Scientist: How does a nanobody grip helices whose exposed hydrophobic side chains lie among glutamates and lysines? That is the problem on YlqD, a protein from Bacillaceae.

The target sequence is MNIIKKVTVKKIVTDDSKAQLSEEYQLKIFKLEQECEQLKFEQKKLEQRSASKKADIAVKFKKEITNRKDHIKWYTYKLEQLEILPIGSEMNDGEVEALITIEEGMNWDNLTEEKSIIVKDGIITKIT

The starting nanobody is EVQLVESGGGLVQAGGSLRLSCVASGITSRFTVMAWYRQPPGNERDWVATIIYKLARYADSVKGRFTVSRDNAKNTLYLQMNSLEPEDTATYYCWDWLAEIWGQGTLVTVSS

Colleague: It has to cover the greasy surface while accommodating the charges around it. Every structure and outcome here is a computed prediction, not an assay result. Numbering runs sequentially along each chain, without an antibody scheme. Each step edits the best binder so far, the incumbent, and the residues an edited position touches are always the target's.

Scientist: Start with Val33Pro and Trp97Glu. In CDR1, Val33 grazes Ile29, Glu33 and Ile72; in CDR3, Trp97 lies against Glu33, Cys36, Lys69 and Ile72. Say whether this raises predicted binding.

Colleague: It does, and both edits are carried forward. Pro33 rests on Ile29, and Glu97 forms a salt bridge with Lys69. That charge pairing may outweigh its closeness to the target's Glu33, though neither edit is isolated.

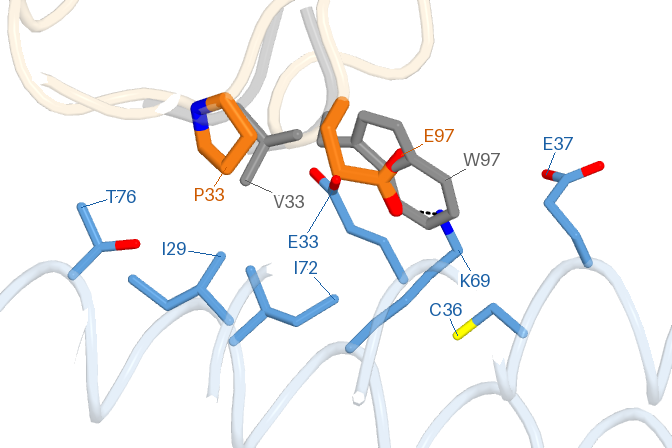
Trp97Glu and Val33Pro near Ile29, Glu33 and Lys69, with old side chains gray, new ones orange and target residues blue. Throughout, dashed lines are the polar contacts of just the one model drawn; the discussion ignores those that don't recur across predictions.

Scientist: In CDR2, Ile52 touches Gln26, Ile29 and Phe30, while Leu55 touches Leu27 and Gln26, hydrogen-bonding to the latter through the backbone. How would Ile52Val with Leu55Tyr change engagement?

Colleague: It weakens modelled engagement. Val52 keeps the same partners, but Tyr55 lies on Glu23 and Gln26 without that bond or Leu27, and the binder's Trp47 leaves Phe30. In this setting, poorer hydrophobic coverage may be the cost.

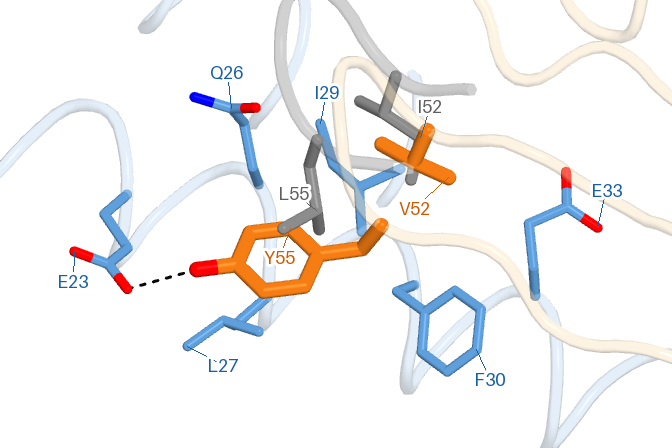
Ile52Val and Leu55Tyr near Glu23, Gln26, Leu27 and Phe30.

Scientist: Would ordering Leu55Asp, Glu97Leu and Leu98Met give me a better binder? Leu55 covers Gln26 and Leu27, Glu97 pairs with Lys69, and Leu98 touches Lys73.

Colleague: No, a worse one is predicted. Met98 reaches Lys69, Ile72 and Lys73, but Asp55 abandons Leu27, and Leu97, against Glu33 and Cys36, cannot form a salt bridge. Those losses probably outweigh the added packing.

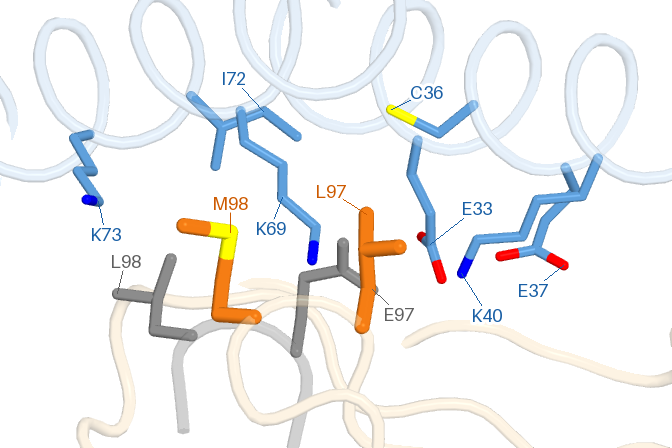
Glu97Leu and Leu98Met near Glu33, Cys36, Lys69 and Lys73.

Scientist: Take Ile52Val and Leu55Tyr, on the patch around Gln26, together with Glu97Asp, at the Lys69 bridge. Does that raise binding?

Colleague: It doesn't; predicted binding drops. Tyr55 hydrogen-bonds to Glu23 and covers Leu27 and Phe30, while Val52 leaves Gln26. Asp97 keeps the bridge but loses packing on Glu33 and Ile72. The other two edits already fare worse without it, so Asp97 cannot be singled out.

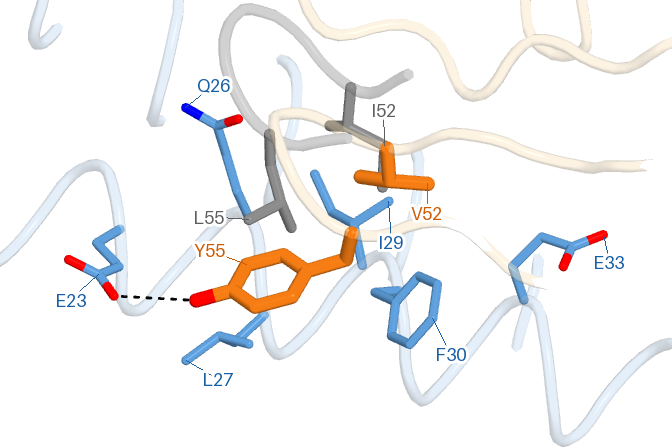
Ile52Val and Leu55Tyr beside Glu23, Leu27, Ile29 and Phe30.

Scientist: Pro33 and Ile52 both touch Ile29, and Ile52 and Arg57 both touch Phe30. What do Pro33His, Ile52Thr and Arg57Phe do to engagement?

Colleague: They weaken it greatly in the model. His33 meets Ile29 and Glu33, and Phe57 covers Leu27 and Phe30. Thr52 hydrogen-bonds to Gln26 but leaves Ile29 and Phe30, suggesting that a polar group is a poor substitute on this greasy patch.

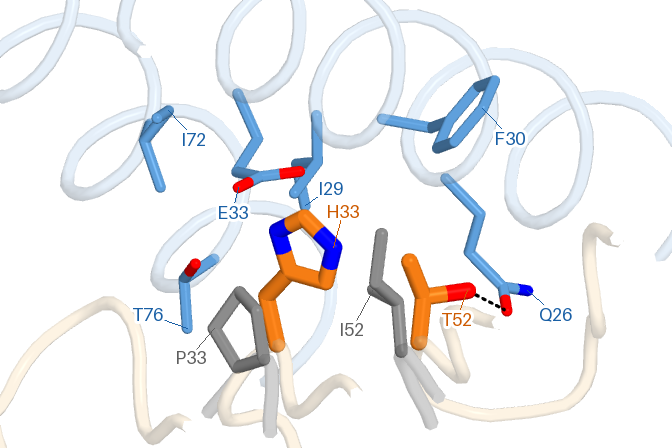
Ile52Thr and Pro33His near Gln26, Ile29, Phe30 and Glu33.

Scientist: Would Phe31Asn, Pro33Lys and Glu97Lys be worth ordering? Phe31 lies across Leu79, Glu80 and Glu83, Pro33 sits on Ile29, and Glu97 pairs with Lys69.

Colleague: No, the predicted binder is far worse, with no reliable placement from which to read contacts. Plausibly, Asn31 gives up aromatic packing and Lys97 is repelled by Lys69.

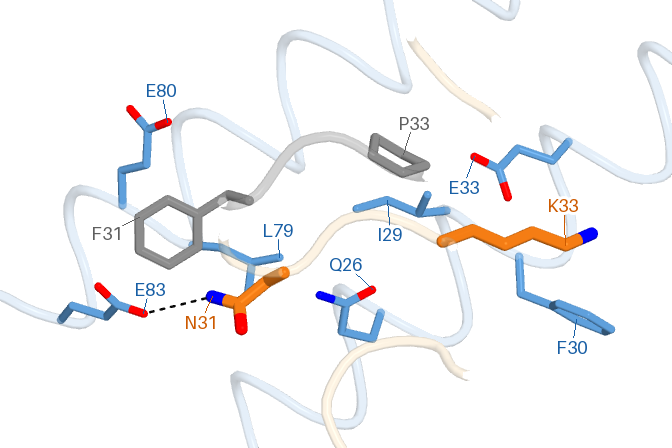
Phe31Asn and Pro33Lys with Ile29, Glu33, Leu79 and Glu83.

Scientist: Thr50 touches Phe30, and Leu55 touches Gln26 and Leu27. Tyr53 contacts Gln26, Leu79 and Glu83, hydrogen-bonding to that glutamate. Say whether Thr50Leu, Tyr53Ile and Leu55Tyr raise binding.

Colleague: They don't; they lower predicted binding. Leu50 meets Phe30 and Glu33, and Tyr55 meets Gln26 and Phe30, but Ile53 only brushes Ser22 and Gln26. It seems too short to span the gap to Glu83.

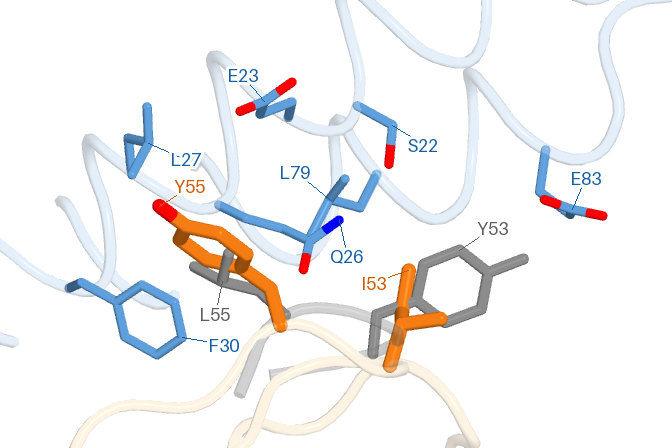
Tyr53Ile and Leu55Tyr near Ser22, Gln26, Phe30 and Glu83.

Scientist: How would Ile52Gly, Leu55Phe and Arg57Phe change engagement? The present residues together cover Gln26, Leu27, Ile29 and Phe30.

Colleague: Computed engagement weakens. Phe55 covers Gln26, Leu27 and Phe30, and Phe57 extends from Phe30 to Glu33, Gln34 and Glu37. Gly52 makes no lasting contact, however, and the binder's Pro33 also leaves Ile29. Uncovering that isoleucine may cost more than the rings add.

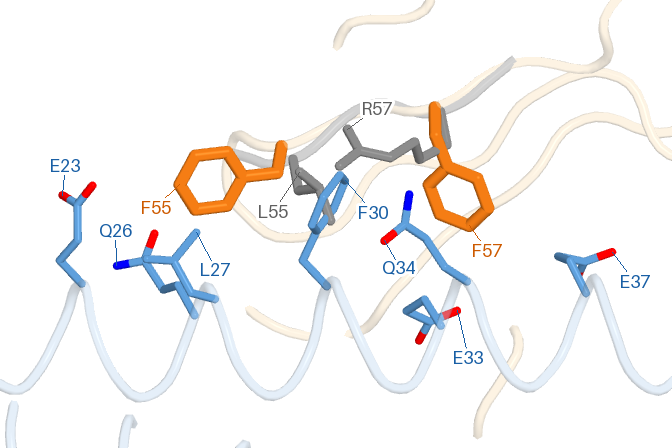
Leu55Phe and Arg57Phe near Leu27, Phe30 and Glu37, with the old binder laid onto the new pose.

Scientist: Would Phe31Leu, Pro33Arg and Tyr53Ile give me a better binder? Both aromatics touch Leu79 and Glu83, and the proline touches Ile29.

Colleague: No, a much worse one by prediction, and its position on the target is uncertain. Removing both rings while crowding a long, charged side chain into proline's place could explain that.

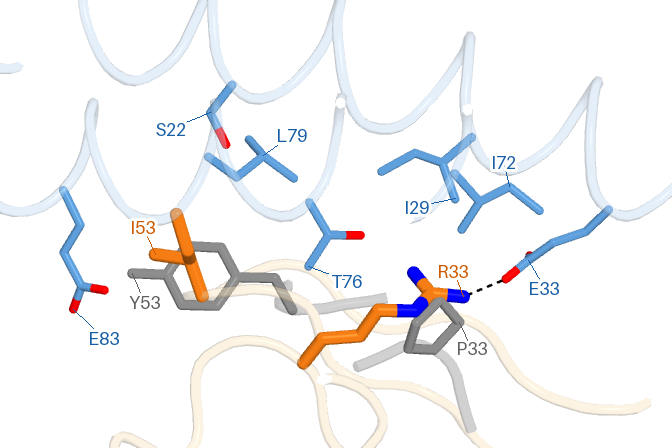
Tyr53Ile and Pro33Arg with Ile29, Glu33, Leu79 and Glu83.

Scientist: Thr32 has no stable partner, Tyr53 bonds to Glu83, and Glu97 pairs with Lys69. Do Thr32Glu, Tyr53Asn and Glu97Lys raise binding?

Colleague: They don't; predicted binding falls sharply, and no dependable pose emerges. Lysine facing Lys69 is again a suspect, as is losing the tyrosine's reach.

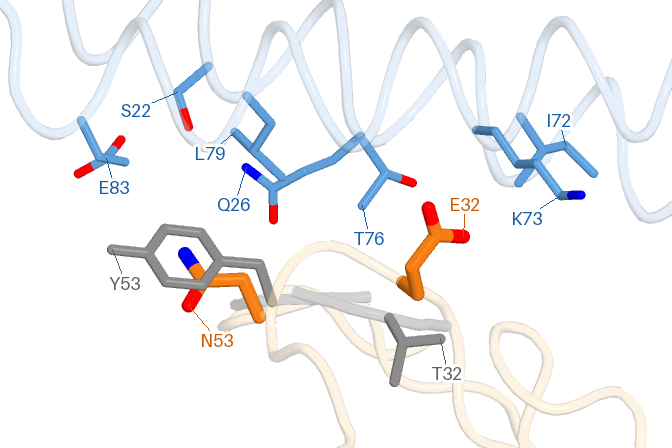
Tyr53Asn and Thr32Glu with Gln26, Thr76 and Glu83, the variant laid onto the earlier design's pose.

Scientist: What about engagement with Thr32Ser, Thr50Gly and Leu55Ser? Thr32 has no regular contact, Thr50 touches Phe30, and Leu55 touches Gln26 and Leu27.

Colleague: Modelled engagement is far weaker, without a trustworthy arrangement of the complex. All three side chains shrink, probably leaving too little to cover Leu27 and Phe30.

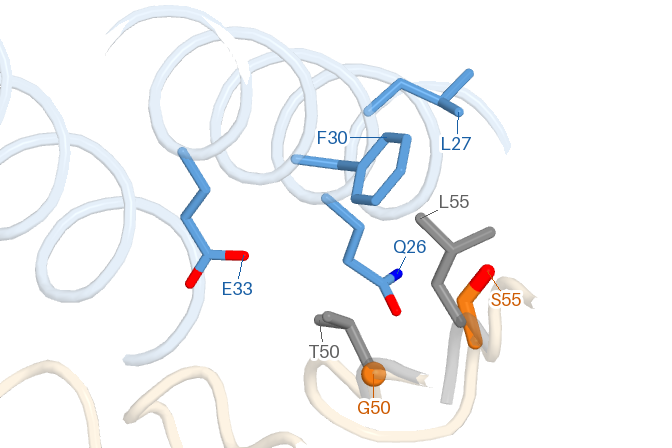
Leu55Ser and Thr50Gly with Gln26, Leu27 and Phe30, the variant laid onto the earlier design's pose.

Scientist: Should I order Tyr53Val with Leu55Tyr? Tyr53 spans Gln26, Leu79 and Glu83, and Leu55 sits on Gln26 and Leu27.

Colleague: No, expect a worse binder. Tyr55 bonds to Glu23 and spreads over Gln26, Leu27 and Phe30, but Val53 retains only Gln26. Shortening position 53 may contribute, as may the binder's Trp47 and Thr50 leaving Phe30.

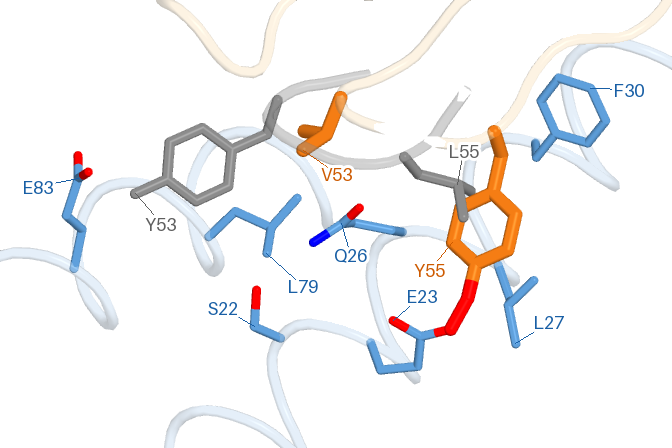
Leu55Tyr and Tyr53Val near Glu23, Gln26, Phe30 and Glu83.

Scientist: Say whether Thr32Ile, Tyr53Trp and Glu97Leu raise binding. They replace an unpaired threonine, the tyrosine bonded to Glu83 and the glutamate bridging to Lys69.

Colleague: They don't; the prediction is lower. Ile32 skims Thr76, Trp53 touches Gln26 and Glu83 without the hydrogen bond, and Leu97 touches Glu33. Extra hydrophobic bulk apparently fails to repay the lost polar pairings.

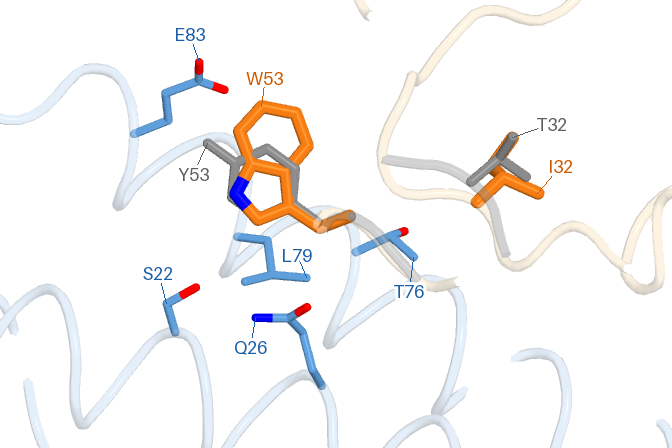
Tyr53Trp and Thr32Ile near Gln26, Thr76 and Glu83.

Scientist: How would Leu55Val, Arg57Glu and Glu97Gly change engagement? The old residues touch Leu27, Phe30 and Lys69, respectively.

Colleague: Predicted engagement weakens drastically, and the model cannot place the binder with confidence. Gly97 cannot bridge to Lys69, and Glu57 would likely bring negative charge toward the target's Glu33 and Glu37.

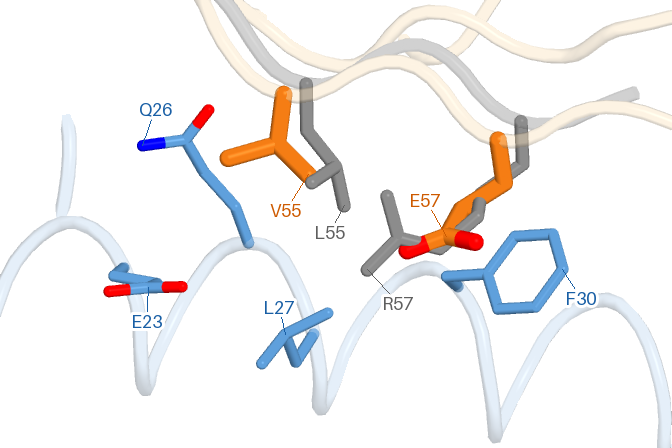
Leu55Val and Arg57Glu with Gln26, Leu27 and Phe30.

Scientist: Phe31 and Tyr53 share Leu79 and Glu83. Would Phe31Trp with Tyr53Lys give me a better binder?

Colleague: No, a roughly equivalent one is predicted, so the incumbent stays. Trp31 keeps phenylalanine's partners, adds Gln26 and hydrogen-bonds to Glu83, while Lys53 forms a salt bridge with Glu83. The larger ring may take over some of the tyrosine's packing.

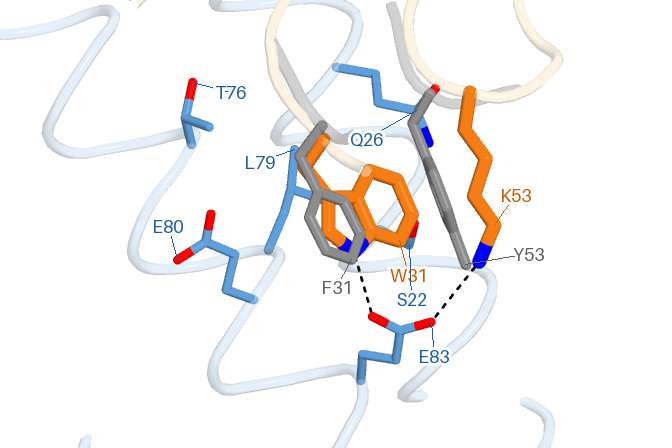
Phe31Trp and Tyr53Lys near Gln26, Leu79, Glu80 and Glu83.

Scientist: Ile52 touches Gln26, Ile29 and Phe30; Leu55 touches Gln26 and Leu27; Arg57 touches Phe30. Do Ile52Val, Leu55Tyr and Arg57Met raise binding?

Colleague: They do in the prediction, and all three enter the incumbent. Val52 holds Ile29 and Phe30, Tyr55 bonds to Glu23 and covers Leu27 and Phe30, and Met57 lies along Phe30, Glu33, Gln34 and Glu37. The first two edits fare worse as a pair, so Met57 makes the difference in this background. Its flexible, uncharged chain probably fits along the helix better than arginine does.

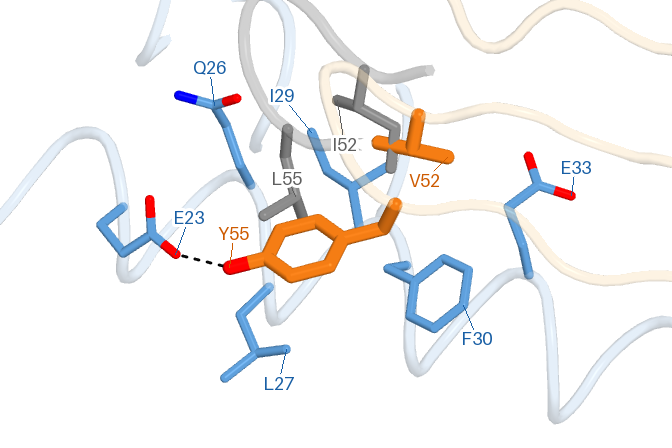
Ile52Val and Leu55Tyr against Glu23, Leu27, Ile29 and Phe30.

Scientist: Now Tyr53 touches Gln26, Lys54 forms a salt bridge with Glu23, and Ala56 grazes Phe30. How would Tyr53Phe, Lys54Asn and Ala56Asp change engagement?

Colleague: They weaken computed engagement greatly. Phe53 keeps Gln26, Asn54 merely brushes it, and Asp56 stays at the edge of Phe30. Losing the bridge and adding an acid near an acidic helix probably both hurt.

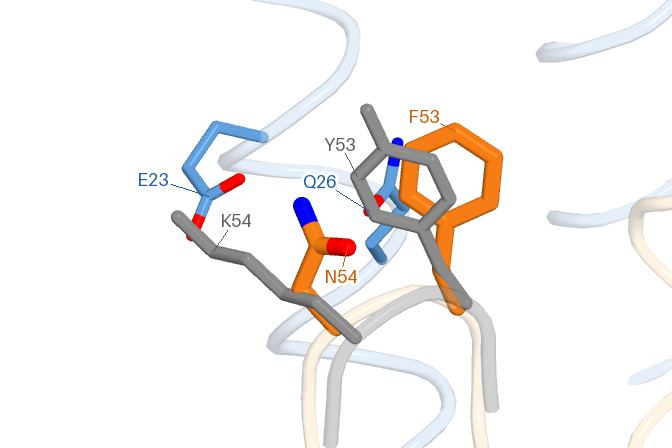
Tyr53Phe and Lys54Asn near Glu23 and Gln26.

Scientist: Ser29 hydrogen-bonds to Glu80, and Tyr55 bonds to Glu23 while covering Leu27 and Phe30. Would ordering Ser29Asn with Tyr55Phe get me a better binder?

Colleague: No, the prediction is about equivalent, and the incumbent stays. Asn29 preserves the Glu80 bond. Phe55 loses the Glu23 bond but covers Gln26, Leu27 and Phe30, suggesting that the ring matters more than its hydroxyl.

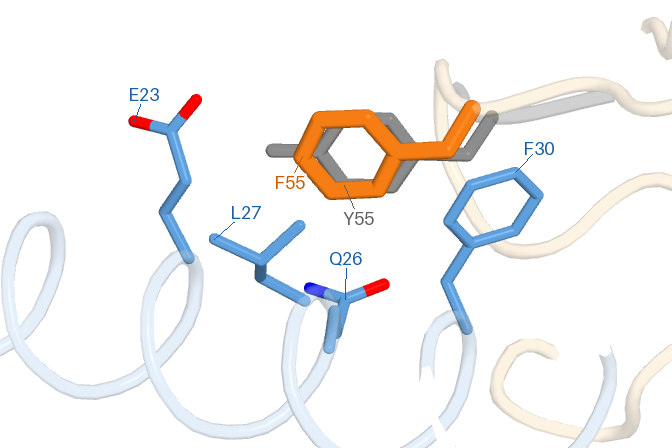
Tyr55Phe near Glu23, Gln26, Leu27 and Phe30.

Scientist: Say whether Ser29Tyr with Met57Tyr raises binding. Ser29 bonds to Glu80, and Met57 runs from Phe30 to Glu37.

Colleague: It doesn't; it lowers predicted binding, and the pose shifts. Tyr29 finds no lasting partner, Tyr57 sits on Leu27 and Phe30, and the binder's Lys54 loses its bridge to Glu23. The rings may fit poorly where slimmer side chains sat.

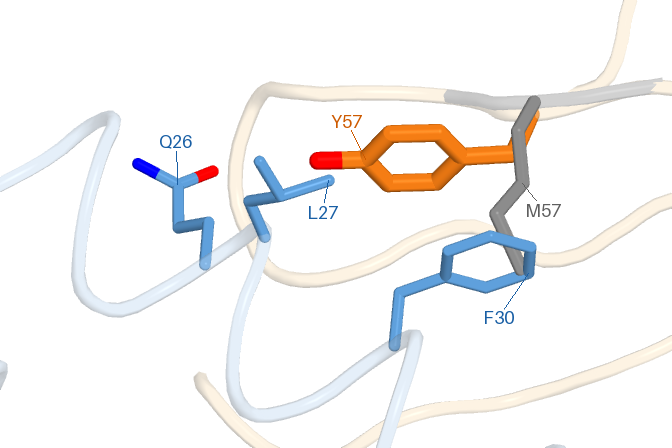
Met57Tyr near Gln26, Leu27 and Phe30, with the old binder laid onto the new pose.

Scientist: Which design is best overall?

Colleague: The one carrying Val33Pro, Ile52Val, Leu55Tyr, Arg57Met and Trp97Glu. It is predicted to bind far better than the start, with a confidently modelled interface.

Its sequence is EVQLVESGGGLVQAGGSLRLSCVASGITSRFTPMAWYRQPPGNERDWVATIVYKYAMYADSVKGRFTVSRDNAKNTLYLQMNSLEPEDTATYYCWDELAEIWGQGTLVTVSS

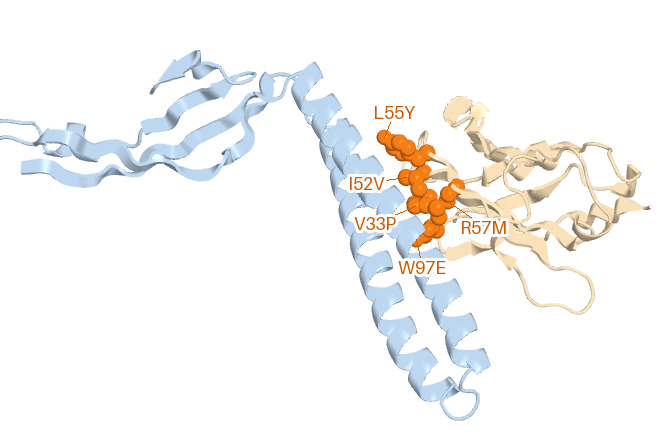
The whole final complex, with the target pale blue, the binder pale orange and side chains that differ from the start as orange spheres.

Scientist: What does this target want from a binder?

Colleague: The predictions favor hydrophobic cover over the target's Leu27, Ile29 and Phe30, supplied by a branched aliphatic at binder position 52, an aromatic at 55 and methionine at 57, chosen together. They also favor an aromatic at 31 against the target's Leu79, with compact proline at 33 and tyrosine at 53.

Around that core, the favored design pairs charges: binder Arg30 with target Glu83, Lys54 with Glu23, Glu97 with Lys69, and Glu100 with Lys73. A small hydrogen-bond donor at binder position 29 suits the target's Glu80.

Because the edits come in groups, individual blame is uncertain. Still, the predictions disfavor variants with large, basic residues at binder position 33, glycine or threonine at 52, small or polar replacements such as serine and aspartate at 55, acids at 56 or 57, and loss or reversal of the negative charge at 97.